# Redesigning a minibinder for the RelE toxin

The target is the addiction module toxin RelE from Candidatus Nomurabacteria.

Target sequence: MEIRYYTEDILKFILSLEKKSSSSIDRLILLLHKCGNEIKMPYSKALGGGLFELRKLGKRQIRVIYCFHNQEAFILHVFEKKDNLISKQDLDLAKFRKATLA

Starting binder: QLSKEDLKNLSGSYKSLRNYFKEIIKEYPDEEFKKALLEDMVDDLEDEPFDLEDLKDLAEYLKEDFGIEFDDSSDDPEEYSKELRKAIIKKLNQ

The two are predicted to dock like this:
Amino acid sequence: MEIRYYTEDILKFILSLEKKSSSSIDRLILLLHKCGNEIKMPYSKALGGGLFELRKLGKRQIRVIYCFHNQEAFILHVFEKKDNLISKQDLDLAKFRKATLA
Amino acid sequence: QLSKEDLKNLSGSYKSLRNYFKEIIKEYPDEEFKKALLEDMVDDLEDEPFDLEDLKDLAEYLKEDFGIEFDDSSDDPEEYSKELRKAIIKKLNQ
Repeated sequence: MEIRYYTEDILKFILSLEKKSSSSIDRLILLLHKCGNEIKMPYSKALGGGLFELRKLGKRQIRVIYCFHNQEAFILHVFEKKDNLISKQDLDLAKFRKATLA
Repeated sequence: QLSKEDLKNLSGSYKSLRNYFKEIIKEYPDEEFKKALLEDMVDDLEDEPFDLEDLKDLAEYLKEDFGIEFDDSSDDPEEYSKELRKAIIKKLNQ
């Protein structure tokens, strides 16, 4: 499945992380590329409304929000999760970006 | 809402990002990718305790996609994680 990034800032954020975290996120995105819709927990979770998250676990919990559009996976937003909750601001940004693809 | 012109501009960025991803794919043939993924899982389990629900979800994924089985009888997340890590490491050494 083809991977698209909504903005270059998403890739810049991933590349700004230390090598271990950046490499782990790259492998999760590669897993999404290989599995497409078949990617599963714990690495992918449905958020509702056609949104999904890739989950980098461990010490630094990084989330990548994506959706499927025209047989492709669109990476909409990437952020570090600070508590056990995804912030409303992060989720709202992803919802807004997904809506622009329609 | 973004216009059609804005979407075309984003498409140009996507072309650059596609080339980046092609380099990653070339670096990881399927067997090396799977090995690297299992190594990431061991590191994740060592770096932070998972709750039992997440551990059970990970265990199911490893059973289905890697054929990894282990003693999954513990209700203590730390013991569950220890057994799961041992099983992944055993798989990595095969």

All structures and outcomes here are computed, and none has been confirmed by experiment.

## Round 1: Asp40Thr + Asp57Leu

How does Asp40Thr + Asp57Leu compare in affinity with the template, the best design so far?

Result: It is predicted to fall short, so the starting design stays. Binder Asp40, on helix 3, forms a salt bridge with target Arg27, and Asp57, on helix 4, rests against target Met41. The variant cannot be placed reliably, perhaps because neutral threonine cannot keep that bridge.

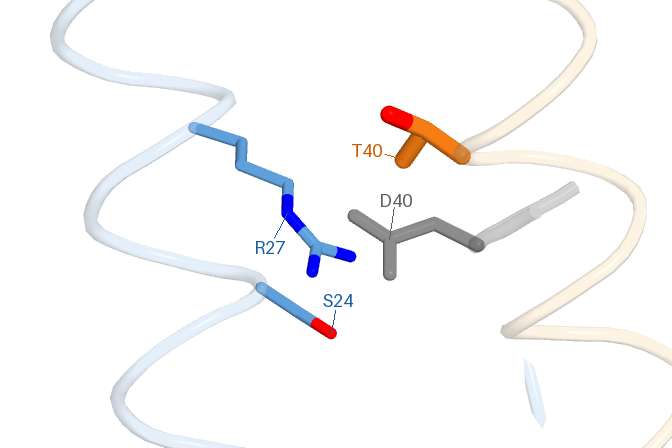
Asp40Thr, with the old side chain gray, the new one orange, and target Ser24 and Arg27 blue. Dashes in these pictures mark polar contacts in a single prediction; some don't hold up in repeat predictions, and the text doesn't count them.

## Round 2: Asp65Ile

If Asp65Ile is made, does binding suffer?

Result: Yes, predicted binding suffers. Binder Asp65, on helix 4, pairs with target Lys40. Isoleucine offers that lysine no countercharge, which may explain why no clear binding position emerges.

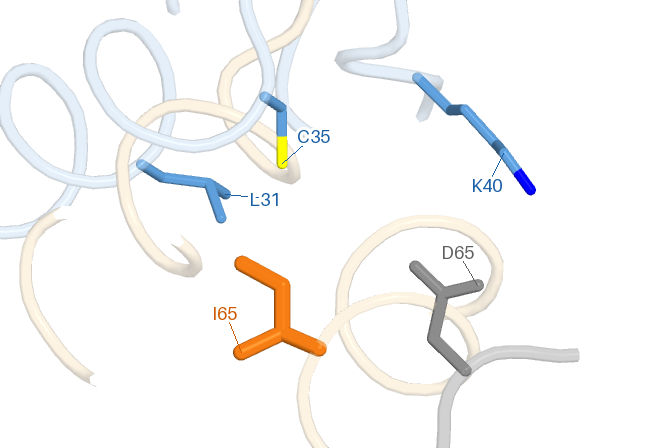
Asp65Ile overlaid on the template's pose, with target Leu31, Cys35 and Lys40.

## Round 3: Ala36Trp + Glu48Leu

Does Ala36Trp + Glu48Leu make the binder stickier?

Result: No, less sticky, as modelled. Binder Ala36 sits against target Arg27, and loop residue Glu48 against target Gly58. Tryptophan may crowd the arginine, or leucine may suit the polar target loop poorly, but the variant's placement is uncertain.

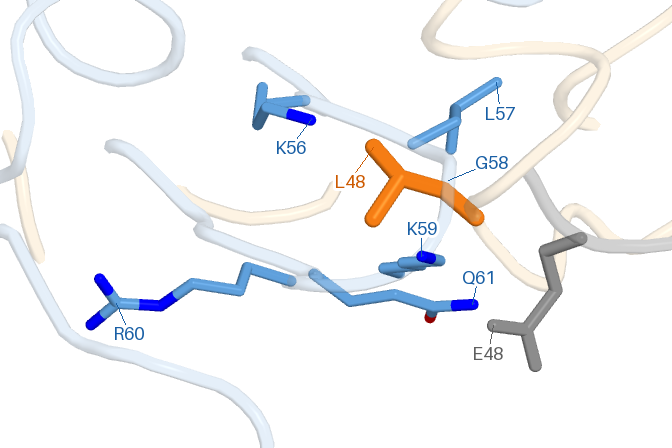
Glu48Leu overlaid on the template's pose, with target Lys56 through Gln61.

## Round 4: Leu10Val + Asp40Gly + Tyr61Phe

How does Leu10Val + Asp40Gly + Tyr61Phe measure up to the template?

Result: Its computed affinity is lower, with no dependable pose. Binder Leu10 has no steady target contact, while Tyr61 lies against target Lys40, Pro42 and Tyr43. Glycine is a plausible culprit, since it removes the charge facing target Arg27 and tends to loosen helices.

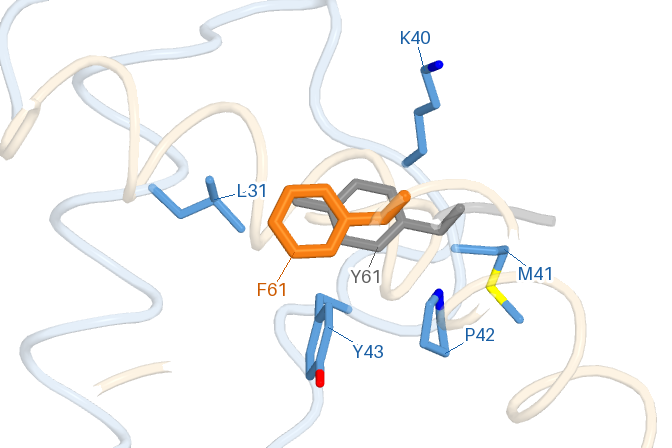
Tyr61Phe overlaid on the template's pose, with target Lys40, Pro42 and Tyr43.

## Round 5: Ile25Val + Phe33Gln

Would Ile25Val + Phe33Gln hurt binding?

Result: Yes, binding is expected to weaken. Binder Phe33 covers target Arg27, Leu30, Leu31 and Lys34, while Ile25 meets target Leu30 and His33. The new geometry is unresolved, but polar glutamine probably suits those leucines poorly.

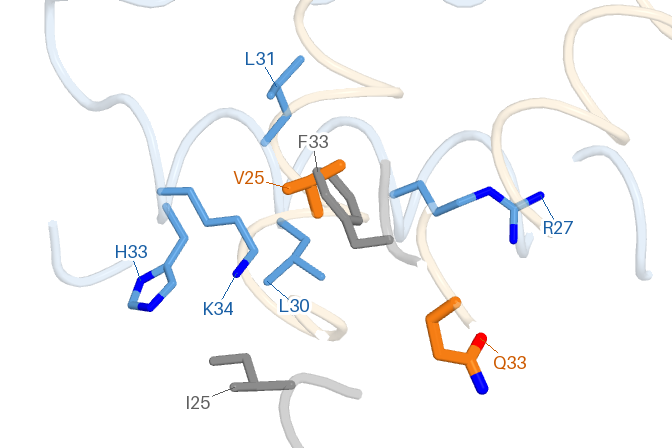
Ile25Val + Phe33Gln overlaid on the template's pose, with target Leu30, Leu31 and His33.

## Round 6: Ile25Ala + Glu48Gly

Is the binder stickier with Ile25Ala + Glu48Gly?

Result: No, it is predicted to be about equally sticky, and the template stays. Binder Ala25 only grazes target Leu30, and Gly48 brushes target Gly58 and Lys59. The binder shifts, losing links to target Asp26, Lys20 and Leu57. The contacts do not explain why this costs so little.

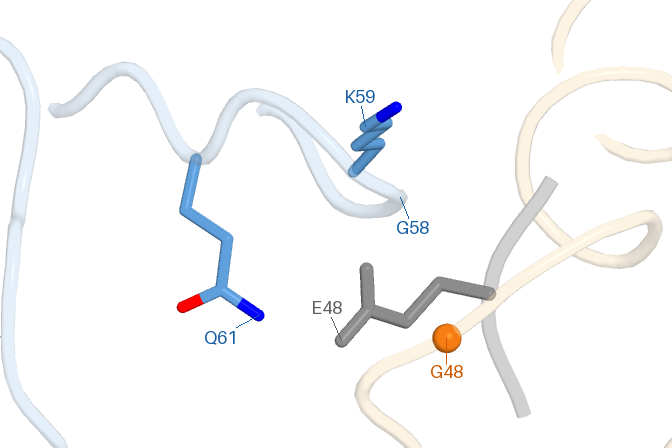
Glu48Gly with target Gly58, Lys59 and Gln61.

## Round 7: Ile24Lys + Tyr61Ile

Where does Ile24Lys + Tyr61Ile stand against the template?

Result: It falls short in modelled affinity and has no reliable placement. Binder Ile24 only skims target Asp26 and Leu30. Losing the flat Tyr61 ring against target Pro42 and Tyr43 may matter more, though neither replacement is tested alone.

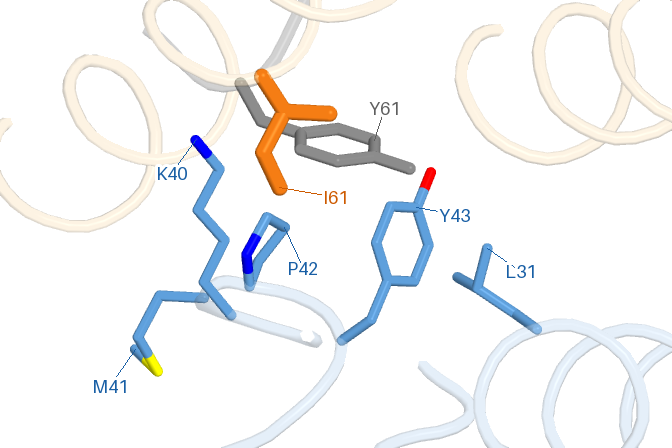
Tyr61Ile with target Lys40, Pro42 and Tyr43.

## Round 8: Tyr14Val + Asp30Gly + Ala36Met

Does binding suffer with Tyr14Val + Asp30Gly + Ala36Met?

Result: Yes, computed binding declines. Binder Tyr14 leans on target Arg4, and Asp30 pairs with target Lys34. With the pose uncertain, the lost ring, the lost charge and methionine's bulk beside target Arg27 are all possible causes.

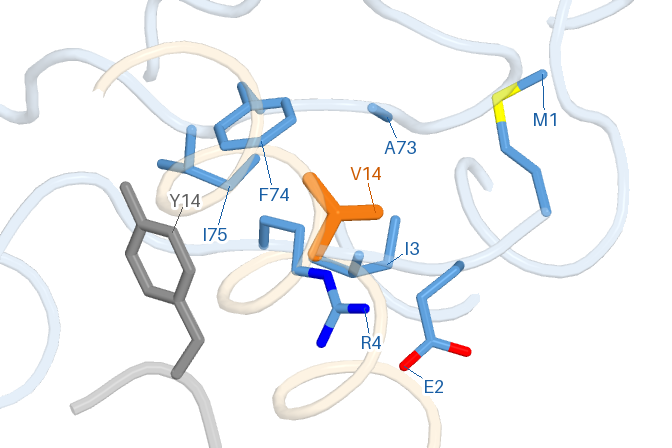
Tyr14Val overlaid on the template's pose, with target Glu2, Ile3 and Arg4.

## Round 9: Ser13Asp + Asp47Glu

Does Ser13Asp + Asp47Glu give a stickier binder?

Result: No, predicted binding is about the same, so neither replacement is kept. Binder Ser13 grazes target Glu8, whereas Asp13 finds no steady partner. The longer Glu47 preserves the salt bridge to target Lys20 but stops touching target Lys59.

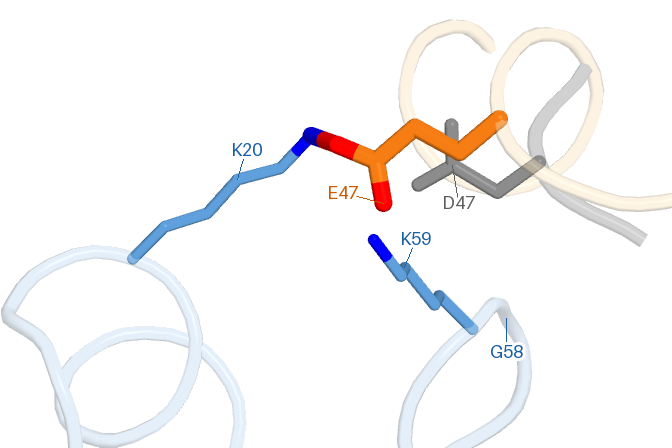
Asp47Glu with target Lys20, Gly58 and Lys59.

## Round 10: Leu17Glu + Leu37Met + Asp47Glu

How does Leu17Glu + Leu37Met + Asp47Glu compare with the template?

Result: It outperforms the template in predicted affinity and takes its place. Binder Leu17, on helix 2, touches target Tyr5 and Leu11. Glu17 stays against Tyr5, hydrogen bonds to its backbone and forms a salt bridge with target Arg4. On helix 3, flexible Met37 settles against target Arg27 and Tyr43, where leucine hardly reaches the target.

Binder Arg18 loses its bridge to target Glu2, and Ile25 its packing on target Leu30 and His33. Glu47 still pairs with target Lys20, as in round 9, so the gain probably comes from position 17, position 37 or both.

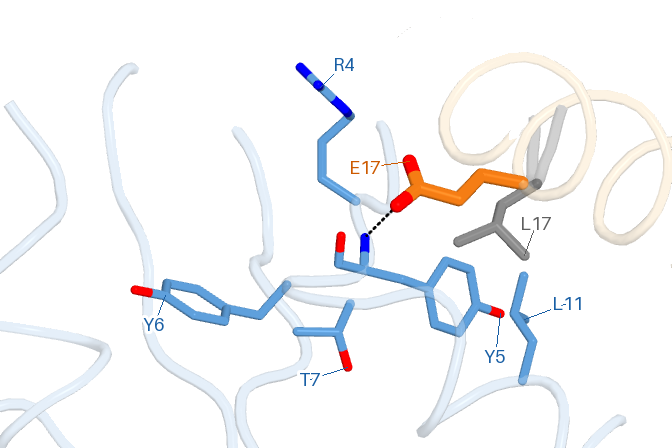
Leu17Glu with target Arg4, Tyr5 and Leu11.

## Round 11: Glu17Tyr + Met37Trp + Asp44Ile

If Glu17Tyr + Met37Trp + Asp44Ile is made, does binding suffer?

Result: Yes, modelled binding suffers greatly, and no convincing pose remains. Tyrosine cannot keep the salt bridge to target Arg4, and tryptophan may overfill the space by target Arg27 and Tyr43. Isoleucine may also disturb the fit of binder Asp44 against target Leu57 and Gly58.

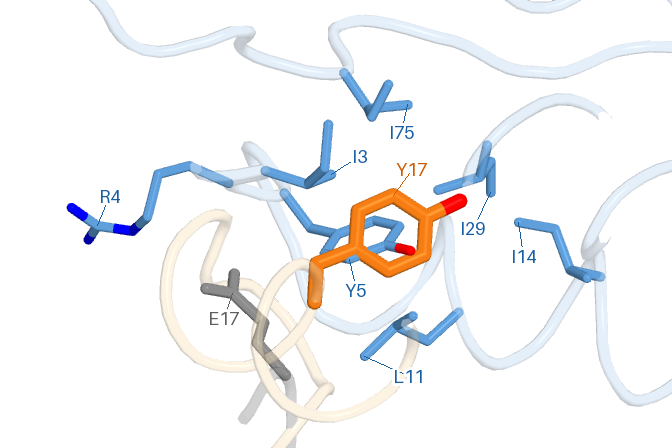
Glu17Tyr overlaid on the template's pose, with target Arg4, Tyr5 and Leu11.

## Round 12: Asp54His

Does Asp54His make the binder stickier?

Result: No, it is predicted to be far less sticky, with no trustworthy placement. Binder Asp54, on helix 4, pairs with target Arg55 in the starting design but has no steady partner in this template. Contacts leave the drop unexplained, though longer-range charge attraction may matter.

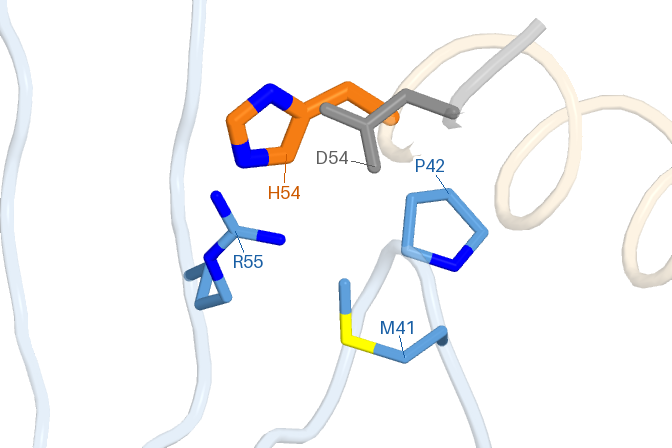
Asp54His overlaid on the template's pose, with target Met41, Pro42 and Arg55.

## Round 13: Ile24Leu

How does Ile24Leu fare against the template?

Result: Its computed affinity is higher, and it becomes the template. Binder Ile24 now touches target Asp26 and Leu30, whereas leucine keeps Asp26. Nearby, binder Tyr20 gains packing on target Asp26 and Phe21 on target Tyr5, although Arg18 approaches the like charge of target Arg4. Moving the side chain's branch outward may help helix 2 settle.

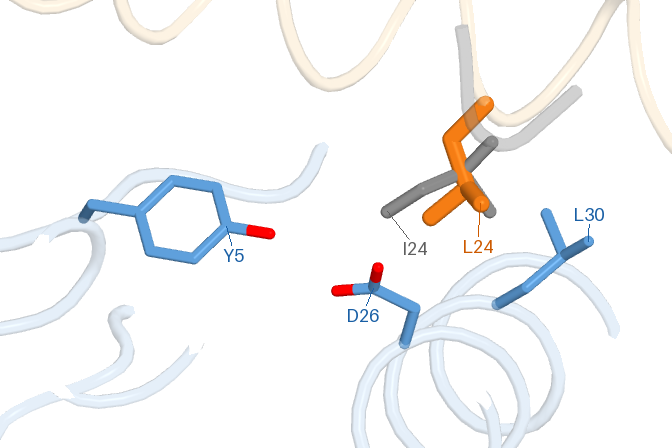
Ile24Leu with target Tyr5, Asp26 and Leu30.

## Round 14: Gln1Val + Tyr20Phe + Ala36Val

Would Gln1Val + Tyr20Phe + Ala36Val weaken binding?

Result: Yes, predicted binding falls sharply, and the pose becomes uncertain. Binder Gln1 has no steady target contact, but Tyr20 hydrogen bonds to target Asp26, and phenylalanine lacks the hydroxyl for that. Valine may also fit poorly in helix 3 beside target Arg27.

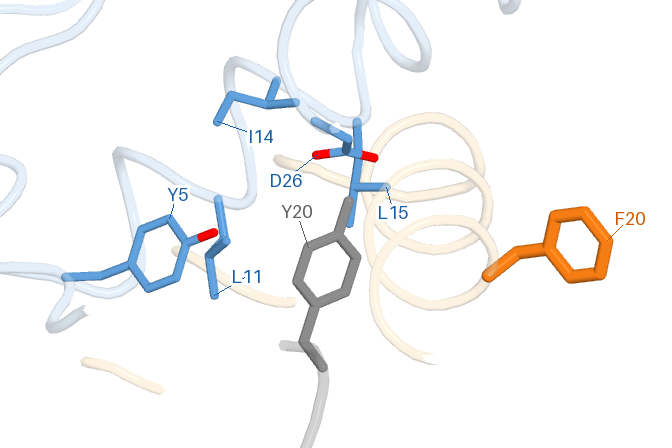
Tyr20Phe overlaid on the template's pose, with target Leu11, Leu15 and Asp26.

## Round 15: Gln1Tyr + Leu2Phe + Tyr28Trp

Is the binder stickier with Gln1Tyr + Leu2Phe + Tyr28Trp?

Result: No, far less sticky, as modelled. Binder Leu2 touches target Leu15 and Ser16, while loop residue Tyr28 lies against target Arg27 and Leu30 and hydrogen bonds to the arginine. Larger side chains may disrupt both sites, though no reliable pose shows how.

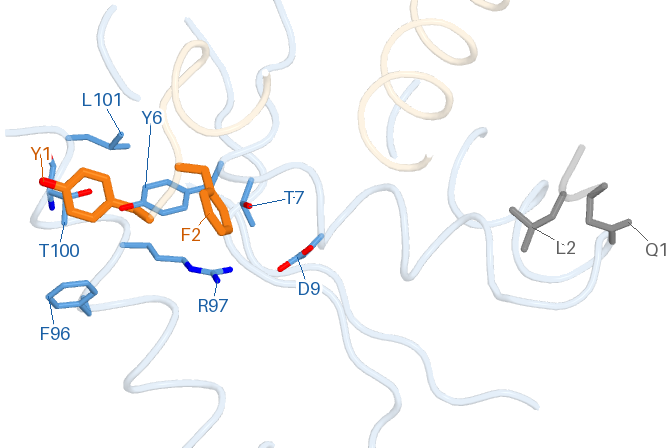
Gln1Tyr + Leu2Phe overlaid on the template's pose, with target Tyr6, Phe96 and Arg97.

## Round 16: Phe21Met + Leu58Met

How does Phe21Met + Leu58Met compare with the template?

Result: Its predicted affinity is far higher, and both replacements carry forward. Binder Phe21 spans target Ile3, Tyr5, Ile29, Leu30 and His33, whereas Met21 keeps Ile3 and His33. On helix 4, Met58 retains target Pro42 but gives up Tyr43.

Binder Tyr20 now reaches target Ile29, Tyr61 regains target Pro42, and Asp65 regains its bridge to target Lys40. Binder Arg18 no longer sits close to target Arg4, although Ile25 loses target His33 and Asp44 its bridge to target Lys56. Flexible methionine, at either position or both, may let its neighbours fit better.

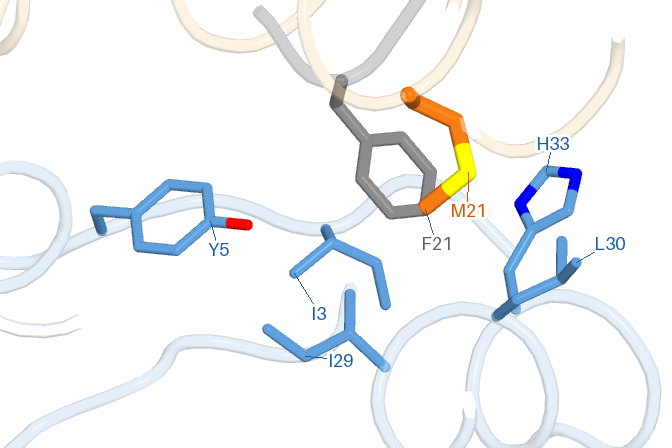
Phe21Met with target Ile3, Tyr5, Ile29, Leu30 and His33.

## Round 17: Lys8Leu + Tyr20Phe + Asp71Ser

If Lys8Leu + Tyr20Phe + Asp71Ser is made, does binding suffer?

Result: Yes, computed binding weakens, and the template stays. Binder Leu8 loses lysine's contact with target Leu15, while position 71 has no steady partner either way. Phe20 still touches target Leu11 and Asp26 but loses the hydrogen bond and the packing on target Tyr5, Leu15 and Ile29. Together with round 14, this suggests that the hydroxyl matters.

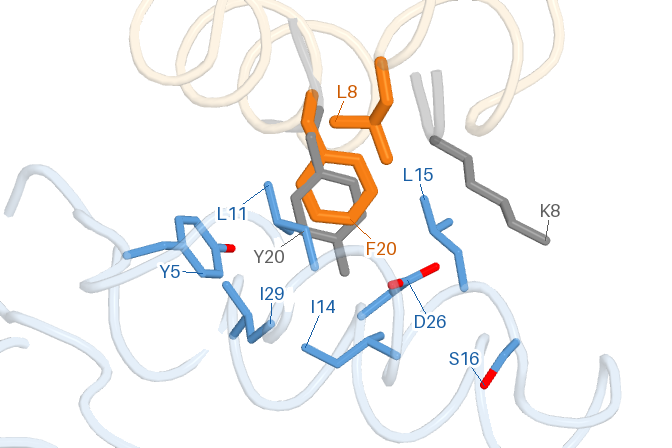
Lys8Leu + Tyr20Phe with target Leu11, Leu15, Asp26 and Ile29.

## What this target wants from a binder

The best design comes from round 16 and carries Leu17Glu + Phe21Met + Ile24Leu + Leu37Met + Asp47Glu + Leu58Met. It is predicted to bind far better than the start.

Final binder: QLSKEDLKNLSGSYKSERNYMKELIKEYPDEEFKKAMLEDMVDDLEEEPFDLEDLKDMAEYLKEDFGIEFDDSSDDPEEYSKELRKAIIKKLNQ

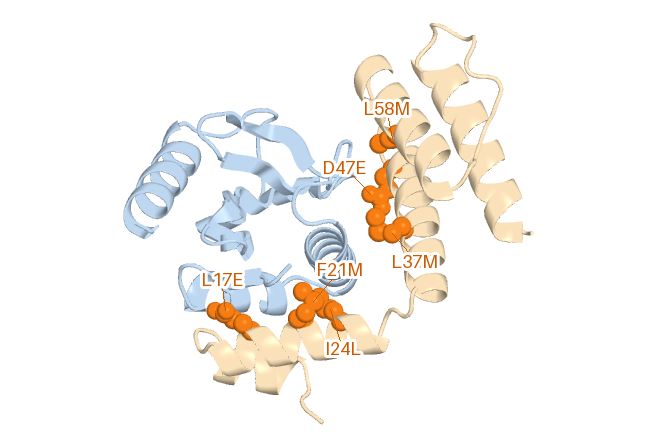
The final complex, with the target pale blue, the binder pale orange and the side chains that differ from the start as orange spheres.

The predictions favor acidic binder residues facing the target's positive charges: Glu17 at Arg4, Asp30 at Lys34, Asp40 at Arg27, Glu47 at Lys20, and Glu64 and Asp65 at Lys40. They also favor keeping binder Asp54, despite its lack of a steady partner.

For packing, they favor the binder's aromatic Tyr20, Tyr28, Phe33 and Tyr61, with the Tyr20 hydroxyl directed at target Asp26. Leucine suits binder position 24, and flexible methionine appears to suit 21, 37 and 58.

They argue against neutralizing the salt-bridging acids, stripping those rings or enlarging binder Ala36. Only positions 24, 54 and 65 are tested alone, so the other preferences are inferred from contacts and combined replacements.